# Substitutions in a minibinder against a Fibrobacter HPt domain-containing protein

The target is an HPt domain-containing protein from an unclassified Fibrobacter.

Target sequence: MTLQELYAKINGNYAEAQNRLMKESFIEKFALMYLKDDSFVSLQNAISAGSIPDCFRAAHTLKGVAANLAFTELQQAASELTEQLRPQTAPADAAMVEVLKVAHEKVVAALNEYNASK

Starting binder: SEEELEELIKELFDLQEAAAEIFDKGELDEEAAEEIRRKLREIMKKARGHPKLMRKAKTLYALYERVVKLFRKEQQ

Computed backbone of the complex, before any changes:
């Protein structure tokens, strides 16, 4: 599987990744770093703890990571949740969390497949 | 000027290589990491007026900060 095919599988923007990171080997290294990123786990923990500020912080961090890696579908899901949480008046919306979880799992599965294929 | 922009792009490319070497080593040298961070801040100051360069520099800075955080956590 190529990086271009990886980005297609996750509904990412490979052209944007090339623009941001300049070299294919950098795109590969930083995309694979996502497998070690703890922003989604931090969000899950914040939800379990009932901490709206920690939910916002985790969602906002995840949005930034996704944006910098050009994981556009993941970025959009994290952005929607970030904006729902921004007023600090309500807990994370369960439907938005589910959309984000699905996008996250899609990225993780594709990255693991990419690693297995190289 | 174009010469200044070309030099900044070269510096940023070199910093991406240095950051990638930290990935490859799998261990954090705090002095090297702070030097990379310092140089990235210098590039961002000089990239004012060059939005495409600024976007690249900010991307590297943000992703590099995440890598450093992950390695610090692993070394504790």
């Amino acid at each position: 599987m190529t990086l271009q095919e990886l980005y297609a599988k996750i509904n990412g923007n490979y052209a944007e990744a090339q623009n941001r990171l300049m070299k294919e080997s950098f795109i590969e290294k930083f995309a694979l770093m996502y497998l070690k990123d703890d922003s989604f786990v931090s969000l899950q923990n914040a939800i379990s703890a009932g901490s709206i500020p920690d939910c916002f912080r985790a969602a906002h961090t995840l949005k930034g990571v996704a944006a910098n890696l050009a994981f556009t579908e993941l970025q959009q899901a994290a952005s929607e949740l970030t904006e729902q949480l921004r007023p600090q008046t309500a807990p994370a919306d369960a439907a938005m969390v589910e959309v984000l979880k699905v996008a996250h799992e899609k990225v993780v599965a594709a990255l693991n497949e990419y690693n297995a294929s190289k | 000027s174009e010469e200044e922009l070309e030099e900044l792009i070269k510096e940023l490319f070199d910093l991406q290589e240095a950051a990638a070497e930290i990935f490859d080593k799998g261990e954090l040298d705090e002095e090297a990491a702070e030097e990379i961070r310092r140089k990235l801040r210098e590039i961002m100051k000089k990239a004012r007026g060059h939005p495409k360069l600024m976007r690249k520099a900010k991307t590297l800075y943000a992703l590099y900060e995440r890598v450093v955080k992950l390695f610090r956590k692993e070394q504790q």

All structures and outcomes here are computed predictions, not measurements, and real binding may differ.

## Step 1: R66M

Arg66, on the binder's third helix, lies against the target's Met33 and Val65, forms salt bridges with Asp37 and Asp38, and hydrogen-bonds to Ser39. With methionine here, predicted affinity is about the same, so the starting design remains the template, the best design so far.

Met66 keeps only the nonpolar contacts, while contacts along the binder's first helix also shift. The positive charge appears dispensable, perhaps because exposed salt bridges gain little over contact with water.

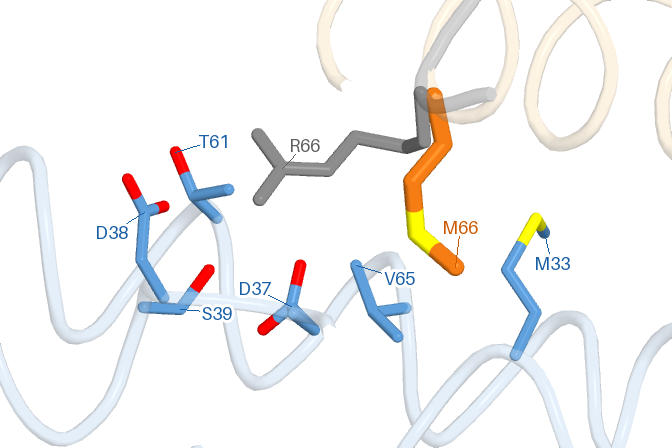
R66M near target Met33, Asp37, Asp38 and Val65, with the old side chain gray, the new one orange and target residues blue. Only one of the repeated predictions is pictured each time, with dashes for its possible hydrogen bonds; the text follows the consensus of the predictions, so the two can differ.

## Step 2: F23H

The binder's Phe23, on the first helix, rests on target Lys29 and Phe30. Histidine comes out far behind in the prediction and is dropped.

The variant cannot be placed reliably on the target. A smaller, more polar ring is probably a poor partner for Phe30 and the hydrocarbon part of Lys29.

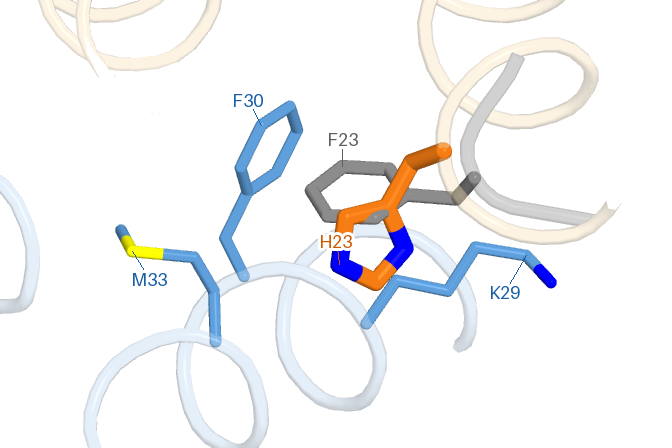
F23H overlaid on the template's pose, near target Lys29, Phe30 and Met33.

## Step 3: L63R

Leu63, on the binder's third helix, nestles among target Leu21, Phe30, Asn68 and Leu69. Predicted affinity falls sharply with arginine, and the template stands.

No dependable complex emerges. The likely problem is burying a long, charged side chain in a mostly hydrophobic patch.

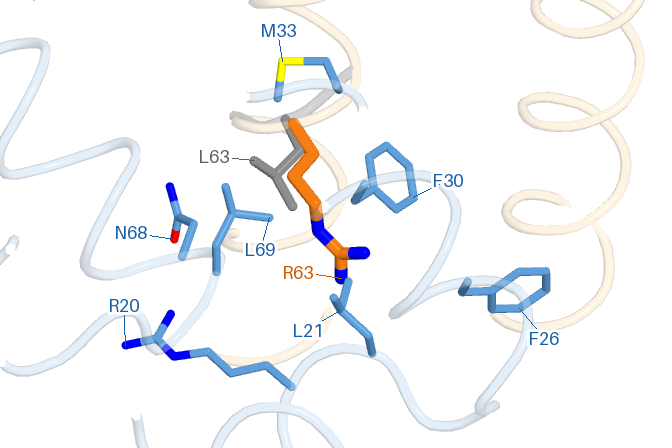
L63R overlaid on the template's pose, among target Leu21, Phe30, Asn68 and Leu69.

## Step 4: Q16E

On the first helix, binder Gln16 touches target Met22 and Phe26. The glutamate variant comes out behind in the prediction and is not kept.

Glu16 retains both contacts and hydrogen-bonds to the Met22 backbone. The cost of shielding a charge from water beside these nonpolar residues may outweigh that bond.

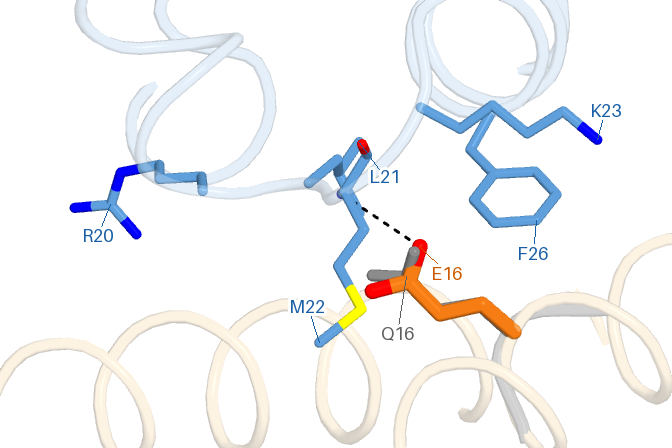
Q16E beside target Met22 and Phe26.

## Step 5: E17Y/F23Y

The binder's Glu17 forms a salt bridge with target Lys23 and leans on Phe26, while its Phe23 meets target Lys29 and Phe30. With both changed to tyrosine, predicted affinity falls a long way, so neither is kept.

The binding arrangement becomes uncertain. Losing the salt bridge or bringing a hydroxyl near Phe30 could be responsible, but this step cannot separate them.

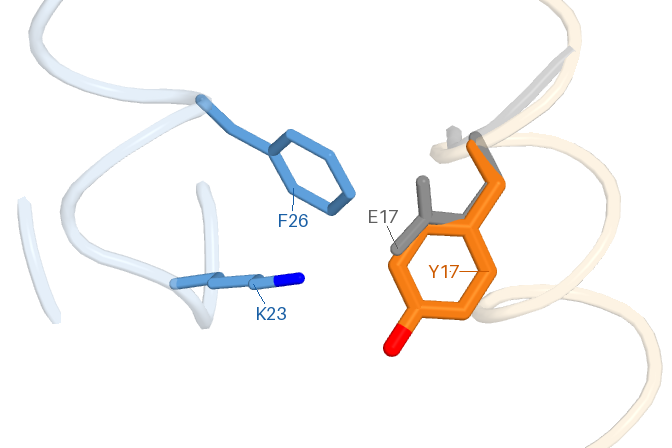
E17Y overlaid on the template's pose, near target Lys23 and Phe26.

## Step 6: F23W

Tryptophan now replaces the binder ring that sits on target Lys29 and Phe30. The prediction puts it about level with the template, which stays.

Trp23 holds on to Lys29 and trades Phe30 for Met33. Given the histidine result, the site seems to suit a large, mostly nonpolar ring, with no evident reward for exceeding phenylalanine's size.

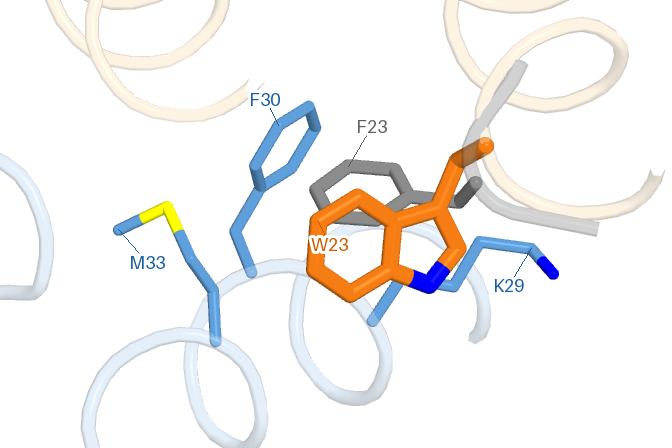
F23W with target Lys29, Phe30 and Met33.

## Step 7: A20D/A62T

Binder Ala20, on the first helix, contacts target Phe26 and Lys29, while Ala62, on the third, only grazes target Asn68. The pair comes out far behind in the prediction and is discarded.

Asp20 forms salt bridges with target Lys23 and Lys29 and still touches Phe26, but binder Glu17 loses its Phe26 contact. Thr62 remains marginal. A carboxylate against an aromatic ring may be costly, and both new residues favor helices less than alanine does, so the blame cannot be assigned.

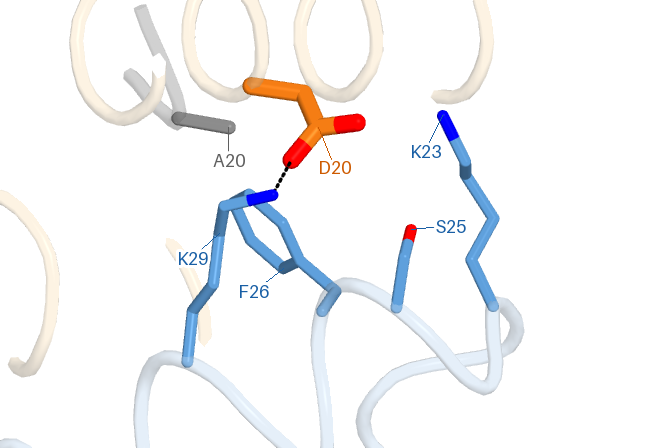
A20D among target Lys23, Phe26 and Lys29.

## Step 8: R66E

This substitution reverses the charge of binder Arg66, the partner of target Asp37 and Asp38. Predicted affinity falls steeply, and the template is unchanged.

The model finds no convincing placement. Since neutral methionine is tolerated, repulsion from the aspartates is a likelier cause than the missing salt bridges.

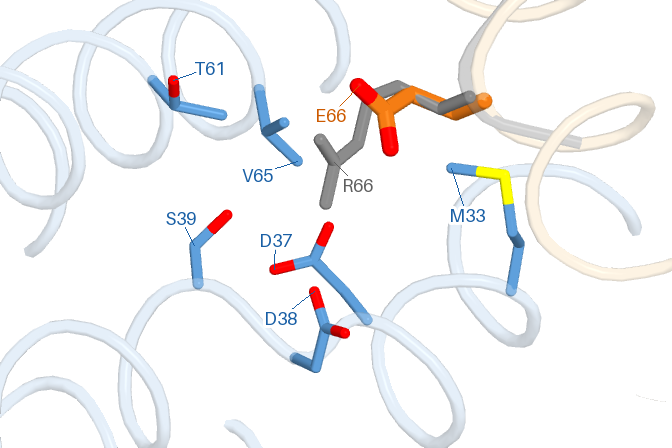
R66E near target Met33, Asp37, Asp38 and Ser39.

## Step 9: L63H

Histidine takes the place of binder Leu63 among target Leu21, Phe30, Asn68 and Leu69. It comes out well behind in the prediction, so leucine stays.

As with arginine, the complex is poorly defined. A rigid polar ring probably matches this patch badly in both shape and chemistry.

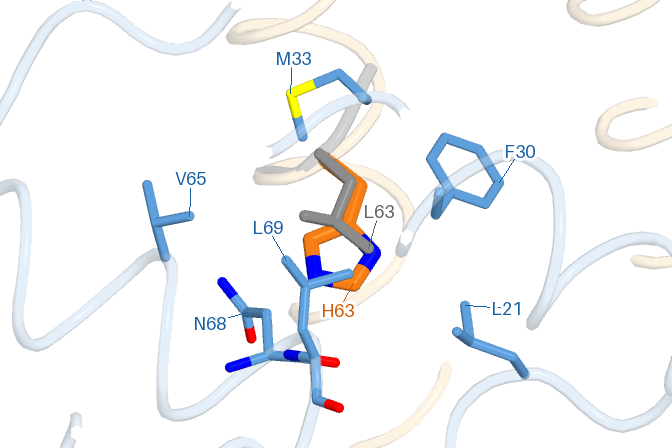
L63H overlaid on the template's pose, near target Leu21, Phe30, Asn68 and Leu69.

## Step 10: Q16A/K73R

Binder Gln16 lies against target Met22 and Phe26, and Lys73, late in the third helix, forms a salt bridge with target Asp38. Predicted affinity rises, and this double variant becomes the template.

Ala16 touches only Phe26, and Arg73 preserves the salt bridge. Elsewhere, binder Asp24 settles against target Lys29, and binder Phe23 loses contact with Phe30. Alanine may help by stabilizing the helix and removing a polar group from a nonpolar surface, which would fit Q16E, but arginine could also contribute.

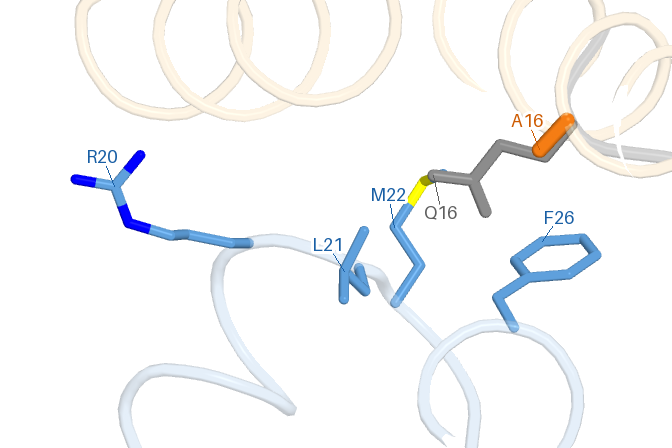
Q16A beside target Met22 and Phe26.

## Step 11: D24V/L63F

The binder's first-helix Asp24 lies against target Lys29 and pairs with its charge, while Leu63 occupies the patch around target Leu21 and Phe30. The prediction leaves this variant far behind, and both substitutions are dropped.

Val24 touches Lys29 without a salt bridge. Phe63 meets Phe30, Met33 and Leu69 but not Leu21 or Asn68, and neighboring contacts rearrange. The ring may be too bulky, although the lost charge pair could matter as well.

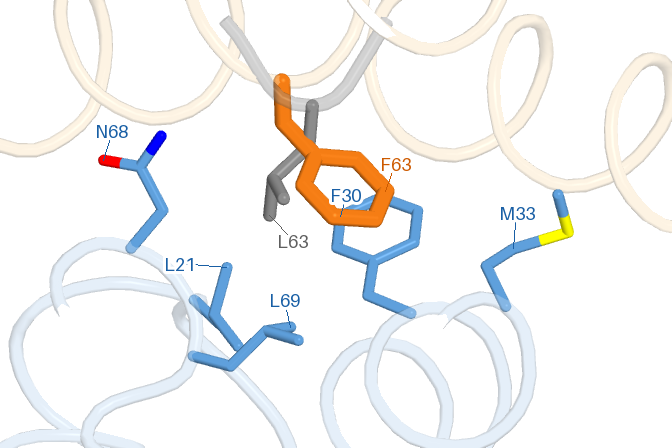
L63F among target Leu21, Phe30, Met33, Asn68 and Leu69.

## Step 12: F13Y

In the current template, the binder's first-helix Phe13 covers target Met22 and Phe26. Tyrosine leaves predicted affinity essentially unchanged and is not adopted.

Tyr13 keeps those contacts and also reaches target Lys23. Its hydroxyl finds no steady hydrogen bond to the target, which may be why it brings no gain.

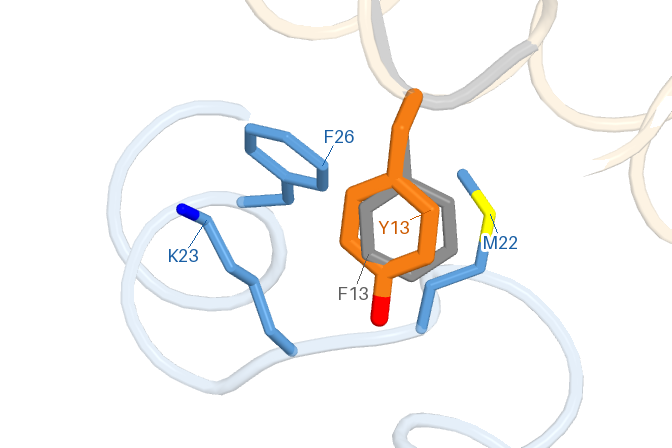
F13Y with target Met22, Lys23 and Phe26.

## Step 13: K56R/R73A

On the third helix, binder Lys56 hydrogen-bonds to the backbone of target Asn19 and touches Met22, while Arg73 pairs with target Asp38. The variant roughly ties in the prediction, so the template holds.

Arg56 keeps lysine's contacts and adds one with target Arg20, whereas Ala73 makes no lasting contact. Either the salt bridge at 73 is worth little or the two changes offset each other.

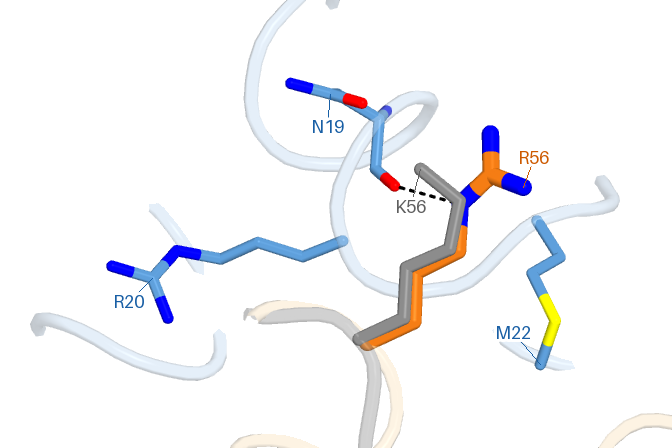
K56R near target Asn19, Arg20 and Met22.

## Step 14: A20V/L63H

Binder Ala20 now touches target Lys29, and Leu63 still contacts target Leu21, Phe30, Asn68 and Leu69. Predicted affinity falls with this pair, which is set aside.

Val20 contacts Phe26 instead of Lys29. His63 hydrogen-bonds to the Asn68 backbone and keeps leucine's contacts except Leu21, so a poorer nonpolar fit is again plausible. The setback is smaller than in step 9, but the template differs too, so valine cannot be credited.

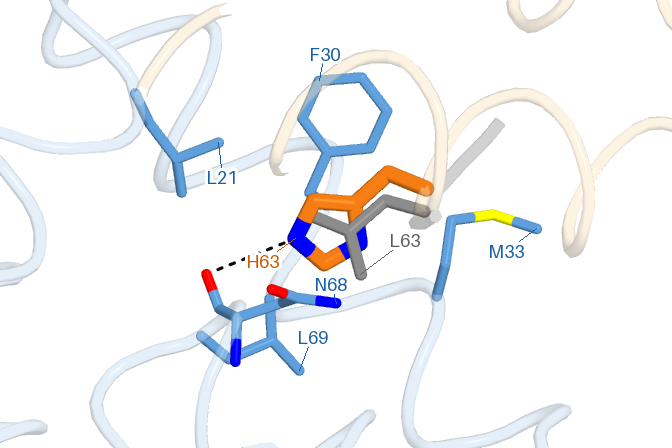
L63H among target Leu21, Phe30, Asn68 and Leu69.

## Step 15: L70I

Leu70, on the binder's third helix, touches only target Lys36 in this template. Isoleucine comes out ahead in the prediction and is carried forward.

Ile70 reaches Met33 and Asp37 as well as Lys36, though binder Asp24 no longer rests against target Lys29. The two side chains are isomers, so the gain probably reflects shape, with branching nearer the backbone fitting this surface better.

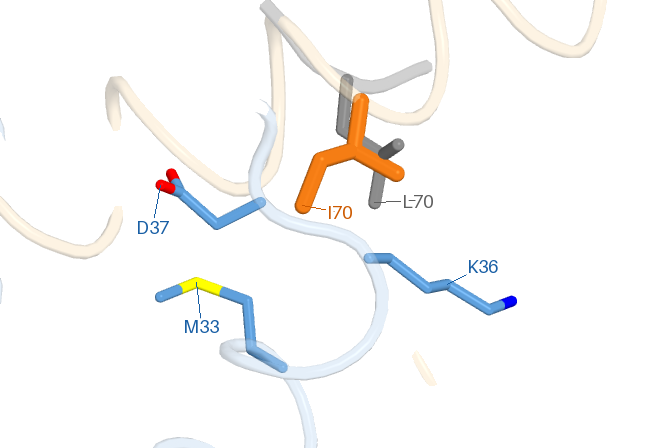
L70I against target Met33, Lys36 and Asp37.

## Step 16: E17D

Binder Glu17 pairs with target Lys23 and lies against Phe26. On shortening it to aspartate, predicted affinity rises, and the substitution joins the template.

Asp17 has the same partners, so the contacts do not explain the gain. A shorter side chain might give up less freedom of movement on forming the salt bridge.

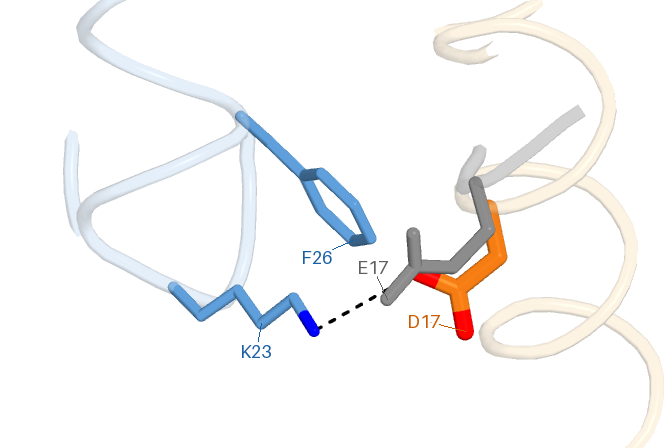
E17D with target Lys23 and Phe26.

## Step 17: T59I

The binder's third-helix Thr59 hydrogen-bonds to target Arg20 and Asn68 and fits against both, as well as Leu21. Isoleucine brings a large fall in predicted affinity and is rejected.

Ile59 still touches Arg20 and Asn68 but loses the hydrogen bonds and Leu21. Binder Arg55 also loses contacts with target Asn19 and Arg20, and binder Leu63 with Leu21. Threonine's hydroxyl and compact size probably both help this region seat closely.

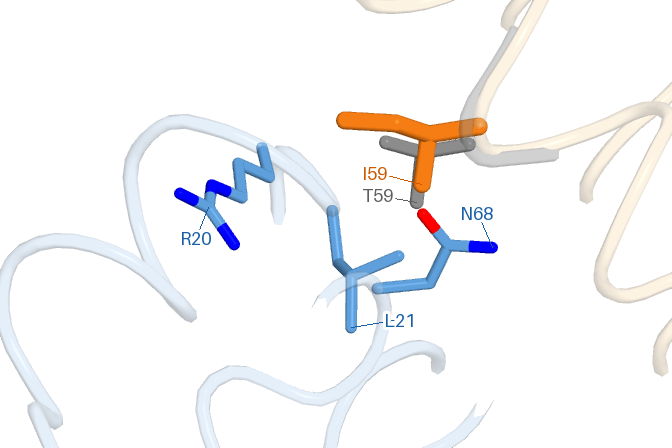
T59I among target Arg20, Leu21 and Asn68.

## Step 18: F13Y

Tyrosine is tried on the updated template, where binder Phe13 touches target Met22, Lys23 and Phe26. It comes out behind in the prediction, so phenylalanine stays.

Tyr13 keeps Met22 and Phe26 but loses Lys23, the contact it gained in step 12. Its effect seems to depend on its surroundings, possibly including the nearby Asp17.

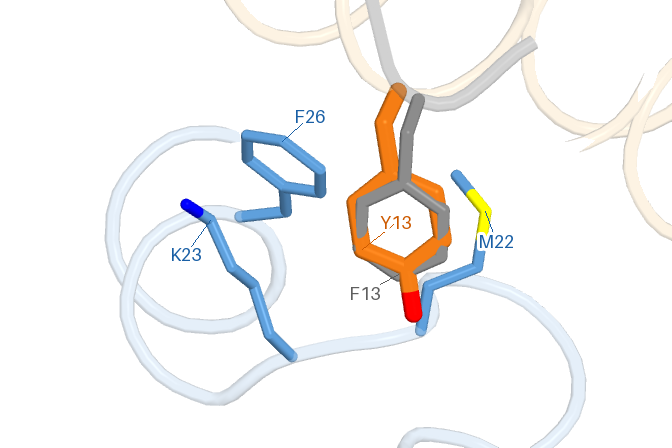
F13Y beside target Met22, Lys23 and Phe26.

## What the predictions favor

The best design is the template from step 16, carrying Q16A/E17D/L70I/K73R. It comes out far ahead of the starting binder in the prediction, with a confidently modelled interface.

Final binder: SEEELEELIKELFDLADAAAEIFDKGELDEEAAEEIRRKLREIMKKARGHPKLMRKAKTLYALYERVVKIFRREQQ

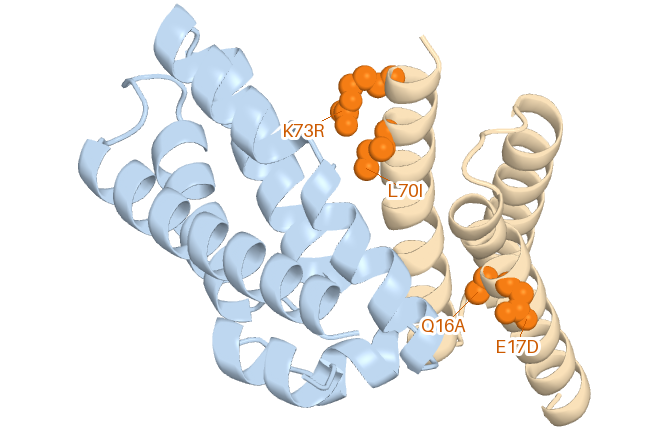
The final complex, with the target pale blue, the binder pale orange and the side chains that differ from the start as orange spheres.

The predictions favor a well-fitted hydrophobic center. Binder position 63 does best with leucine against target Leu21, Phe30 and Leu69, and position 23 with phenylalanine or tryptophan near Lys29, Phe30 and Met33. Isoleucine suits position 70. Around target Met22 and Phe26, the preferred arrangement is Phe13 with alanines at 16 and 20, though the evidence for the alanines comes from paired substitutions.

Polar groups are favored where they have specific partners: Thr59 with target Arg20 and Asn68, and Asp17 with target Lys23. The final design also pairs Asp24 with target Lys29, and Arg66 and Arg73 with the acidic Asp37/Asp38 patch, although neither arginine proves indispensable.

The predictions argue against acids at binder positions 16 and 66, histidine at 23, arginine or histidine at 63, and a larger nonpolar residue at 59. New hydrogen bonds or salt bridges are no guarantee of higher predicted affinity, especially when they bring polar groups onto the target's nonpolar surface.